The target is a bacterial DUF192 domain-containing protein. Its binding site combines a helix, a strand and several loops, with nonpolar side chains scattered among charged ones.

Target sequence: MRIRQHSRSFILLLAVGLLACSGCREHKTAQPSPAASVESRPGRTAVTIGPARLWVEVVDDEPSRAQGLMFRRELPDDEGMLFVFERPQPLSFWMRNTYLPLDIAFLTDELRVLNIEAMRPLDEGPRYRSRGLARYAVETNQGWFKRNGVKPGDTLSFR

The starting design, a 63-residue minibinder: MTEEEKLFKLFDKALDRVEEKTGKDAVIPDGFDNEDDYVAFYFYSFDGKRYIVKVPKEEVEEE

This is the structural model for those sequences.
């Protein structure tokens, strides 16, 4: 539990160490603290990739995947796009009509990063390929994965 | 070569062929079916058109 129940009140944190019954220890707080301020961003989903956090726009159907980040003029440093496919497969991505310098990470069905590629703006060839069967891809501003310590083998989680 | 390596070589050929068919329009991979003598690769394009490229497995014959 934790605390994960349901609501949080104010006094806390600490640390783990201990679940006390009501009226014990000190400390604590536990826990509802920043939970009442659960960070949210409309139209975005928070994910953790290895040691880093990113707000992603999720695209999981043909029209939204095909559109991608085309025509966008800016992308906040802490945002990206998560592409969701129906099944693991070889993937290849295109940068046509995409003005932003982007990096892409390809992920397995188990949400593990396969490879990360730097993509050239307006590149009209299918040049950016997964190095294994991938079900997901994450696009970020170019350099974001390196700056944030994300490497092949890291995992993505929805927390 | 492994089955996965073979699949990716066939996929590369499928990409080349769909690019020729579409005039280098962007296409998105949409899965594949691994048959006895070929692999069928599926794609869709930005404007919603769909393509199927069947690549005979013999086109990638290596150990």
């Amino acid at each position: 539990m934790r605390i994960r129940q349901h609501s949080r009140s104010f006094i806390l944190l600490l640390a783990v160490g201990l679940l006390a019954c009501s009226g014990c220890r000190e400390h604590k707080t536990a826990q509802p603290s920043p939970a009442a301020s659960v960070e949210s961003r409309p139209g975005r989903t928070a994910v953790t990739i290895g040691p880093a956090r990113l707000w992603v726009e999720v695209v999981d159907d043909e029209p939204s995947r095909a559109q991608g980040l085309m025509f966008r003029r800016e992308l906040p440093d802490d945002e990206g796009m998560l592409f969701v496919f129906e099944r693991p497969q070889p993937l290849s991505f295109w940068m046509r009509n995409t003005y932003l310098p982007l990096d892409i990470a390809f992920l397995t069905d188990e949400l593990r990063v396969l490879n990360i590629e730097a993509m050239r703006p307006l590149d009209e060839g299918p040049r950016y390929r997964s190095r294994g069967l991938a079900r997901y891809a994450v696009e970020t501003n170019q350099g974001w994965f390196k700056r944030n310590g994300v490497k092949p083998g890291d995992t993505l989680s929805f927390r | 070569m492994t089955e996965e390596e073979k699949l990716f070589k066939l996929f590369d050929k499928a990409l080349d062929r769909v690019e020729e068919k579409t005039g280098k329009d962007a296409v998105i991979p949409d899965g594949f079916d691994n048959e006895d003598d070929y692999v069928a690769f599926y794609f869709y394009s930005f404007d919603g058109k769909r393509y199927i490229v069947k690549v005979p497995k013999e086109e990638v014959e290596e150990e």

All structures and binding outcomes here come from computation, and none has been measured. Each mutant is built on and compared with the parent sequence, meaning the best design so far. Replacements are always in the binder.

## Mutant 1

What do F8Y in the first helix and P29M in the first strand do?

They greatly reduce predicted binding and are dropped. In the parent sequence, F8 rests on target P90, G132 and L133, and binder P29 on target L91. The mutant cannot be placed reliably, so its contacts offer no explanation.

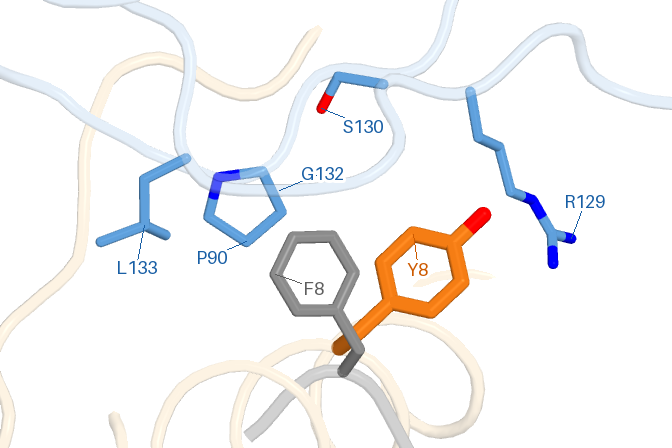
F8Y, with the old side chain gray, the new one orange, and target residues including P90, G132 and L133 blue. Here and below, any dashes link polar atoms that lie close in one sampled model; only those that persist from model to model count as bonds in the text.

## Mutant 2

How does a mutant with E19Y, D30Y, Y44W and F46Q fare?

It is a poorer predicted binder and is set aside. The new tyrosines reach target W94 and E62, but position 44 loses its hydrogen bond to target R65, and position 46 leaves target A66 and Q67. Binder R50 also loses its salt bridge to target E62. These losses may outweigh the gains.

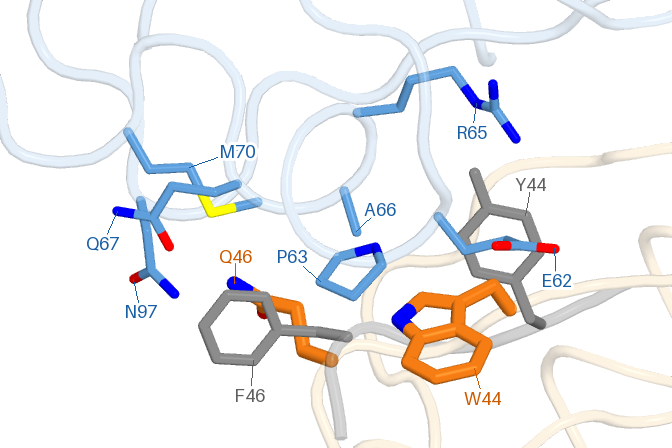
Y44W and F46Q beside target E62, R65, A66, Q67 and M70.

## Mutant 3

What follows from F8L in the first helix and I28M in the first strand?

Predicted binding is improved, and both are kept. L8 still meets target P90 and G132, while binder E4 takes over the contact with target L133. Flexible M28 reaches target F93 as well as F85, possibly fitting this aromatic patch better than branched isoleucine.

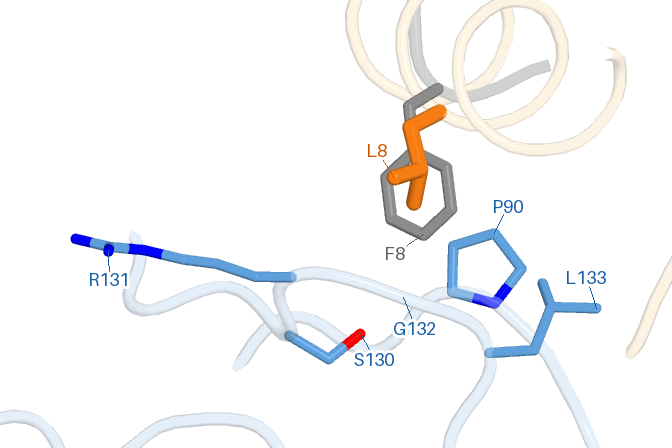
F8L near target P90, G132 and L133.

## Mutant 4

Does pairing the loop replacement A26Q with Y44V in the second strand change anything?

The mutant is predicted to bind more weakly, so the parent sequence stays. Q26 keeps target W94 but loses R96, and valine cannot make tyrosine's hydrogen bond to target R65. Binder M28 also slips away from target F93.

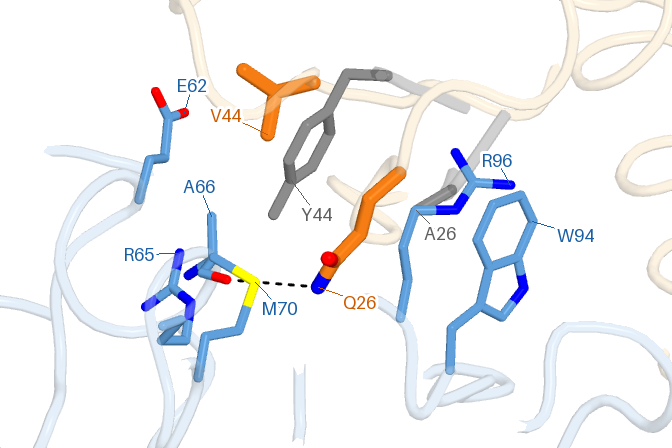
A26Q and Y44V with target E62, R65, W94 and R96.

## Mutant 5

What is the effect of removing charges with K24G and D30N?

The result is a better predicted binder and becomes the parent sequence. D30 holds a negative charge near target E62, whereas neutral N30 hydrogen-bonds to it. Relief of repulsion is a plausible cause, although the loop glycine, only grazing the target, may also contribute.

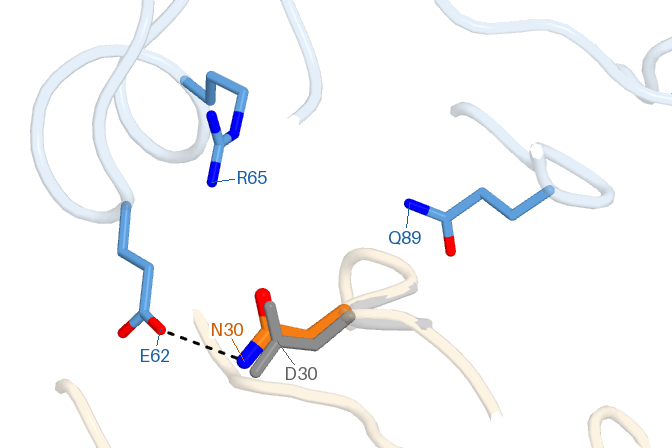
D30N beside target E62, R65 and Q89.

## Mutant 6

Where do D12E, V27L, N30A and F32R lead?

Predicted binding falls sharply, and none is retained. Alanine gives up the hydrogen bond to target E62, arginine loses phenylalanine's close fit against target Q89 and P90, and E12 touches target R129 without a salt bridge. Any of these could matter.

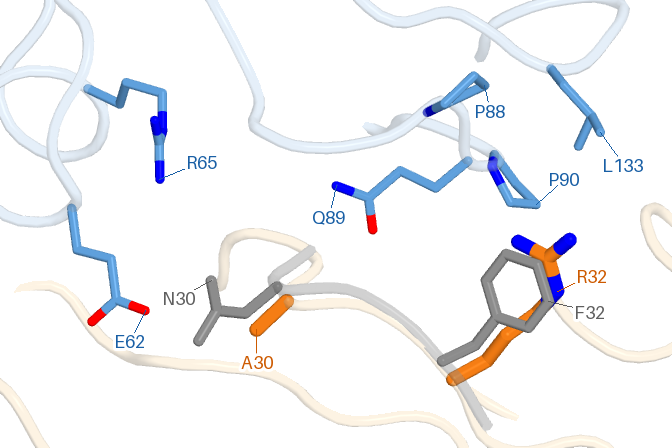
F32R and N30A near target E62, Q89 and P90.

## Mutant 7

What happens when E19I and Y44F remove polar groups?

Predicted binding is essentially unchanged, and the parent sequence stands. Position 19 trades its salt bridge to target R127 for contact with W94. Position 44 loses its hydrogen bond to target R65 but reaches P63. Gains and losses may cancel.

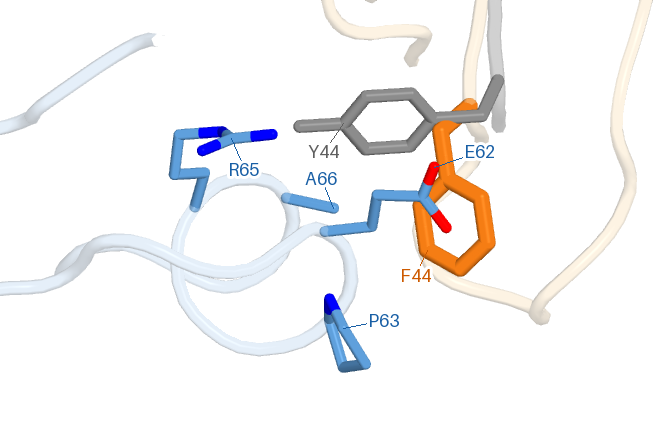
Y44F with target E62, P63, R65 and A66.

## Mutant 8

How does the first helix respond to E4Q and F11T?

The pair is predicted to impair binding severely and is discarded. F11 spans target P90, L91 and S92, while the smaller threonine reaches only P90. Q4 also lacks the hydrogen bond that E4 makes to the backbone of target L133.

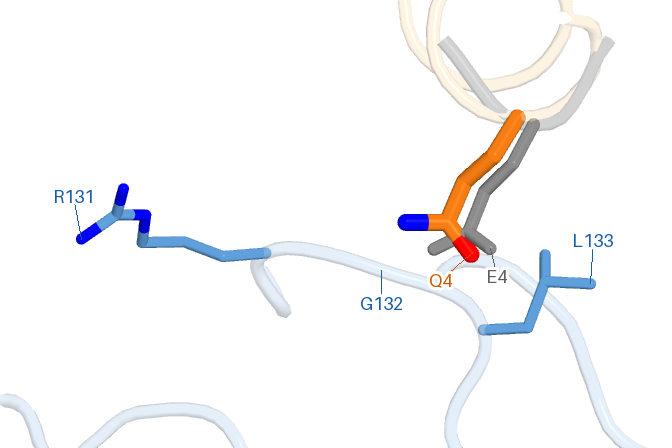
E4Q beside target R131, G132 and L133.

## Mutant 9

What comes of combining E4R, F11Y, F32Y and Y44T?

This is a much poorer predicted binder and goes no further. Y11 preserves the ring's contacts and hydrogen-bonds to target S92, while Y32 gains a backbone hydrogen bond to target R87 but leaves P90. R4 and T44 scarcely reach target L133 and E62, respectively. Lost packing may outweigh the added bonds.

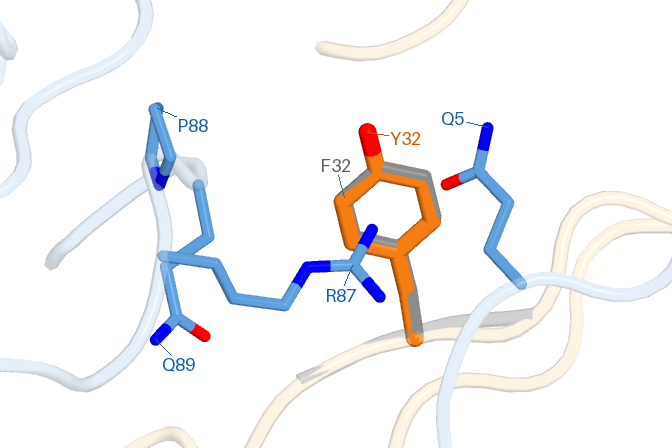
F32Y near target R87, P88 and Q89, with the old binder laid onto the new pose.

## Mutant 10

What do E4N, F11L, L15M and Y44S do together?

The mutant is predicted to bind far more weakly and is dropped. It removes aromatic rings that face both the target's P90 loop and its E62 helix. With no dependable model of the complex, the cause remains open.

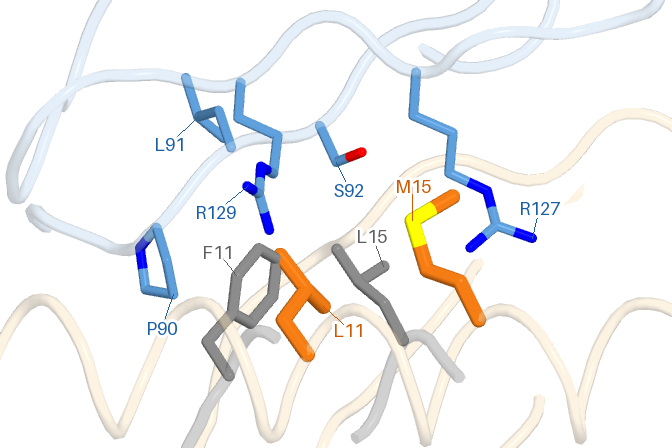
L15M and F11L with target P90, L91, S92, R127 and R129.

## Mutant 11

How do L8K, L15Y, G24L and P29L affect the design?

Predicted binding is greatly reduced, leaving the parent sequence in place. Lysine puts a charge where leucine meets target P90, and P29L removes a rigid residue beside target L91. Either might hurt, but the mutant's position is too uncertain to tell.

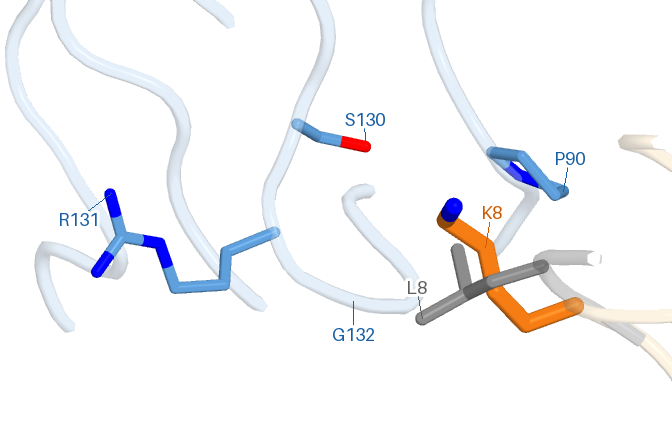
L8K near target P90 and G132.

## Mutant 12

What results from A26Q, V27P, F32Y and E58K?

The mutant is predicted to bind more tightly, and all four carry forward. Q26 lies against target W94 and hydrogen-bonds to the backbone of E124. Y32 keeps target Q89 and P90 and adds a backbone hydrogen bond to R87. Binder P27 and K58 make no lasting target contact. A26Q and F32Y also occur in earlier, poorer mutants, so any benefit may depend on context.

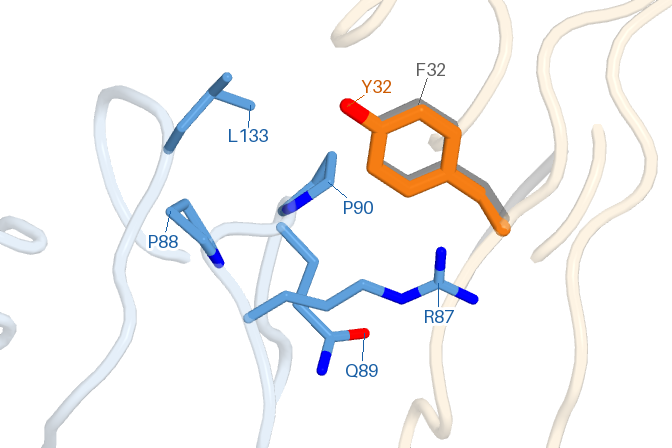
F32Y beside target R87, Q89 and P90.

## Mutant 13

Do D25Y, Y44V, S45D and F46V shift the balance?

Predicted binding stays about level, and they are not adopted. Y25 lies against target W94 and R96 without aspartate's salt bridge. The valines cover less of the target helix, perhaps offset by binder M28 reaching target A66 and binder N30 bonding to target R65.

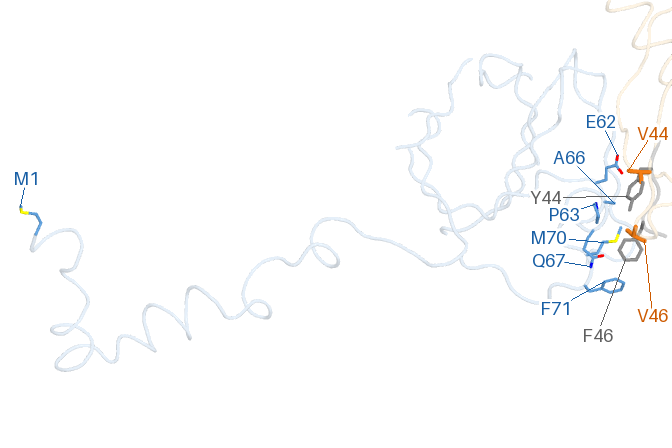
F46V and Y44V near target E62, A66, Q67 and M70.

## Mutant 14

What about D25Y and Y44V by themselves?

Predicted binding is again about unchanged, so the parent sequence remains. Packing replaces the salt bridge to target R96, and binder Q26 switches its hydrogen bond from target E124 to S92. Comparison with the previous mutant suggests that S45D and F46V together matter little in this setting.

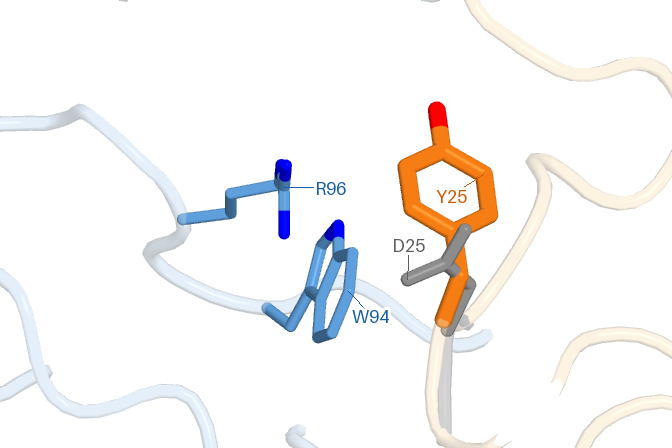
D25Y with target W94 and R96.

## Mutant 15

How do D12E and Y44F behave as a pair?

They are predicted to improve binding and join the parent sequence. The longer E12 forms salt bridges with target R127 and R129, where aspartate reaches only R129. F44 adds target P63 to its contacts with E62 and A66. Better reach and nonpolar fit are both plausible reasons, but neither replacement is tested alone.

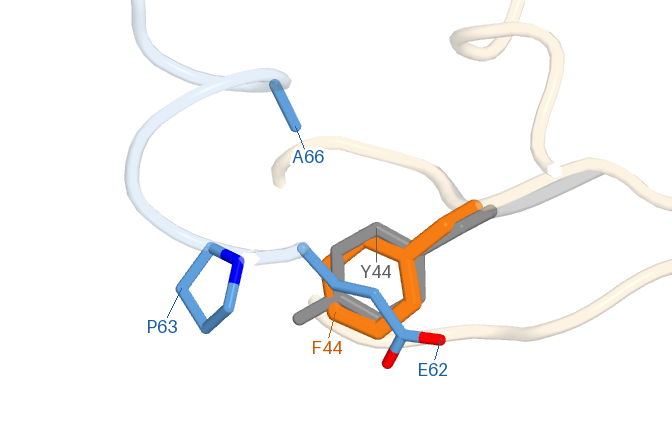
Y44F beside target E62, P63 and A66.

## Mutant 16

What is the outcome of L7T, P29S, Y32F and F44L?

Predicted binding drops steeply, and the set is rejected. S29 gains hydrogen bonds to the target backbone at P90 and S92, and F32 keeps tyrosine's contacts. However, L44 loses target P63 and A66, and binder D25 and Q26 leave target W94. The new bonds apparently cannot compensate.

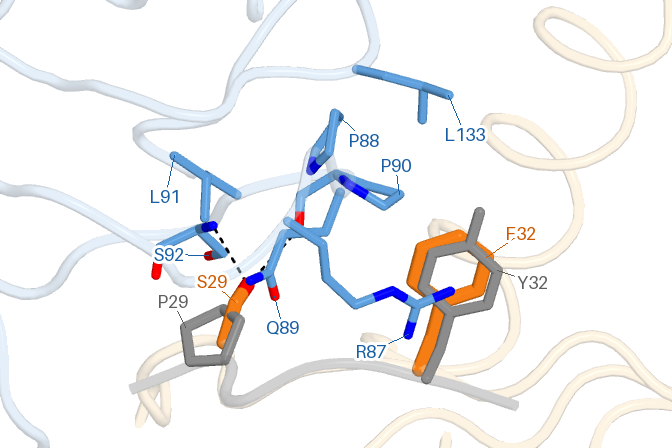
P29S and Y32F along target R87 through S92.

## Mutant 17

How does the design fare with F11H, L15A, F46Y and R50K?

It is a poorer predicted binder and is not kept. H11 hydrogen-bonds to target S92 but loses L91, small A15 gives up packing against target S92 and R127, and K50 lacks the salt bridge to target E62. Y46 retains phenylalanine's contacts, making it a less likely cause.

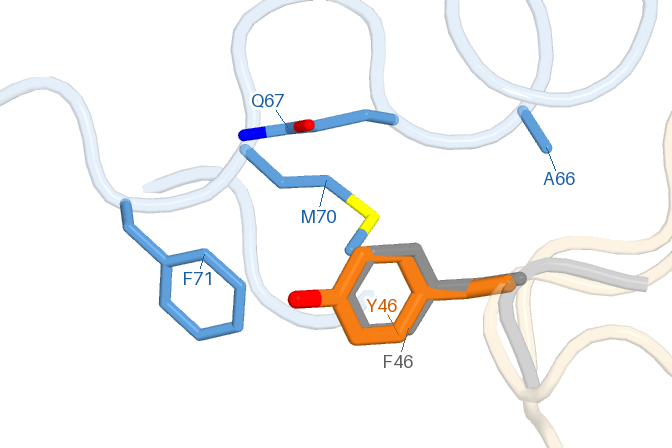
F46Y near target Q67, M70 and F71.

## Mutant 18

What changes with L8Q and N30H?

The mutant is predicted to bind much more weakly and is set aside. The contacts do not explain this: Q8 still touches target P90 and hydrogen-bonds to the backbone of G132, while H30 keeps asparagine's bonds to target E62 and R65.

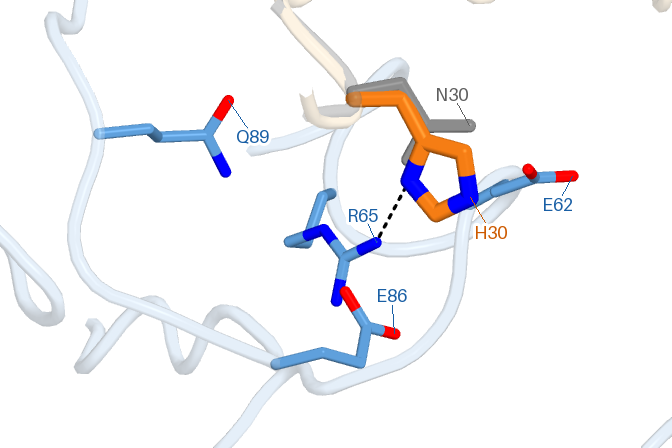
N30H with target E62, R65, E86 and Q89.

## Mutant 19

What do F11G and N30I bring?

They greatly reduce predicted binding and are discarded. Glycine removes the ring covering target P90, L91 and S92, and may loosen the binder's helix. Isoleucine still touches target E62, but its side chain cannot hydrogen-bond to that residue or to R65.

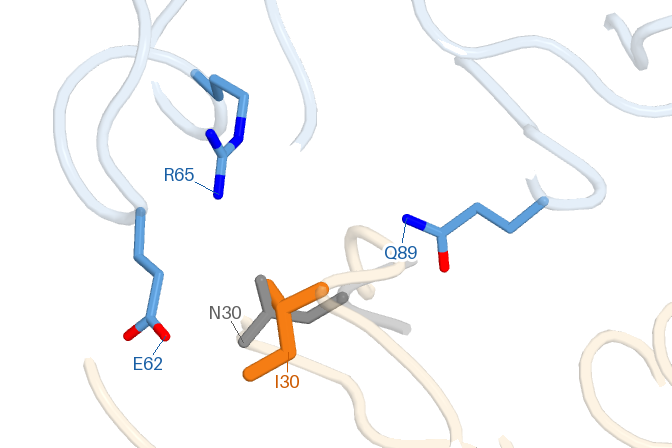
N30I beside target E62, R65 and Q89.

## What the target wants

Mutant 15 is the best design overall and a far better predicted binder than the start. It carries F8L, D12E, K24G, A26Q, V27P, I28M, D30N, F32Y, Y44F and E58K, and its interface is modelled with confidence.

Final sequence: MTEEEKLLKLFEKALDRVEEKTGGDQPMPNGYDNEDDYVAFYFFSFDGKRYIVKVPKKEVEEE

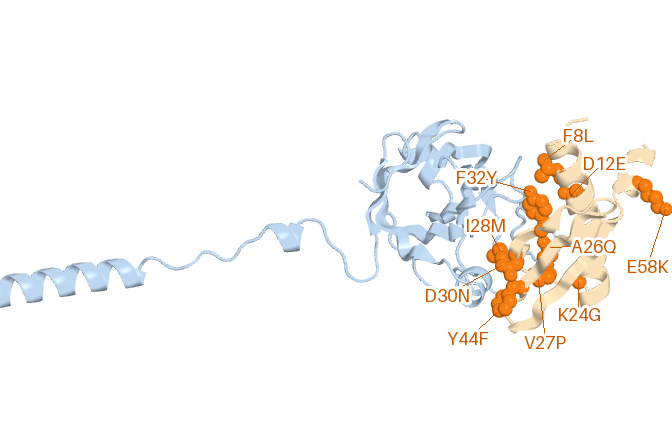
The final complex, with the target pale blue, the binder pale orange and side chains that differ from the start as orange spheres.

The predictions favor nonpolar and aromatic cover for the target loop from Q89 to S92, supplied by binder L7, L8, F11, L15, P29 and Y32. They also favor a flexible methionine at 28 against target F83, F85 and F93, and phenylalanine at 44 against the target helix, although valine there is tolerated alongside D25Y.

Around this core, the favored polar groups complement the target. Neutral N30 hydrogen-bonds to target E62 and R65, and acidic binder E12, D16 and E19 face target R127. Binder D25 and Q26 hold target W94, while binder D25, D33 and R50 pair with target R96, R87 and E62, respectively.

Because replacements always come in groups, the warnings are inferences. The predictions disfavor shrinking binder F11, placing polar groups at 8, replacing P29 or N30, and removing the aromatic ring at 32. Extra hydrogen bonds do not reliably make up for lost packing.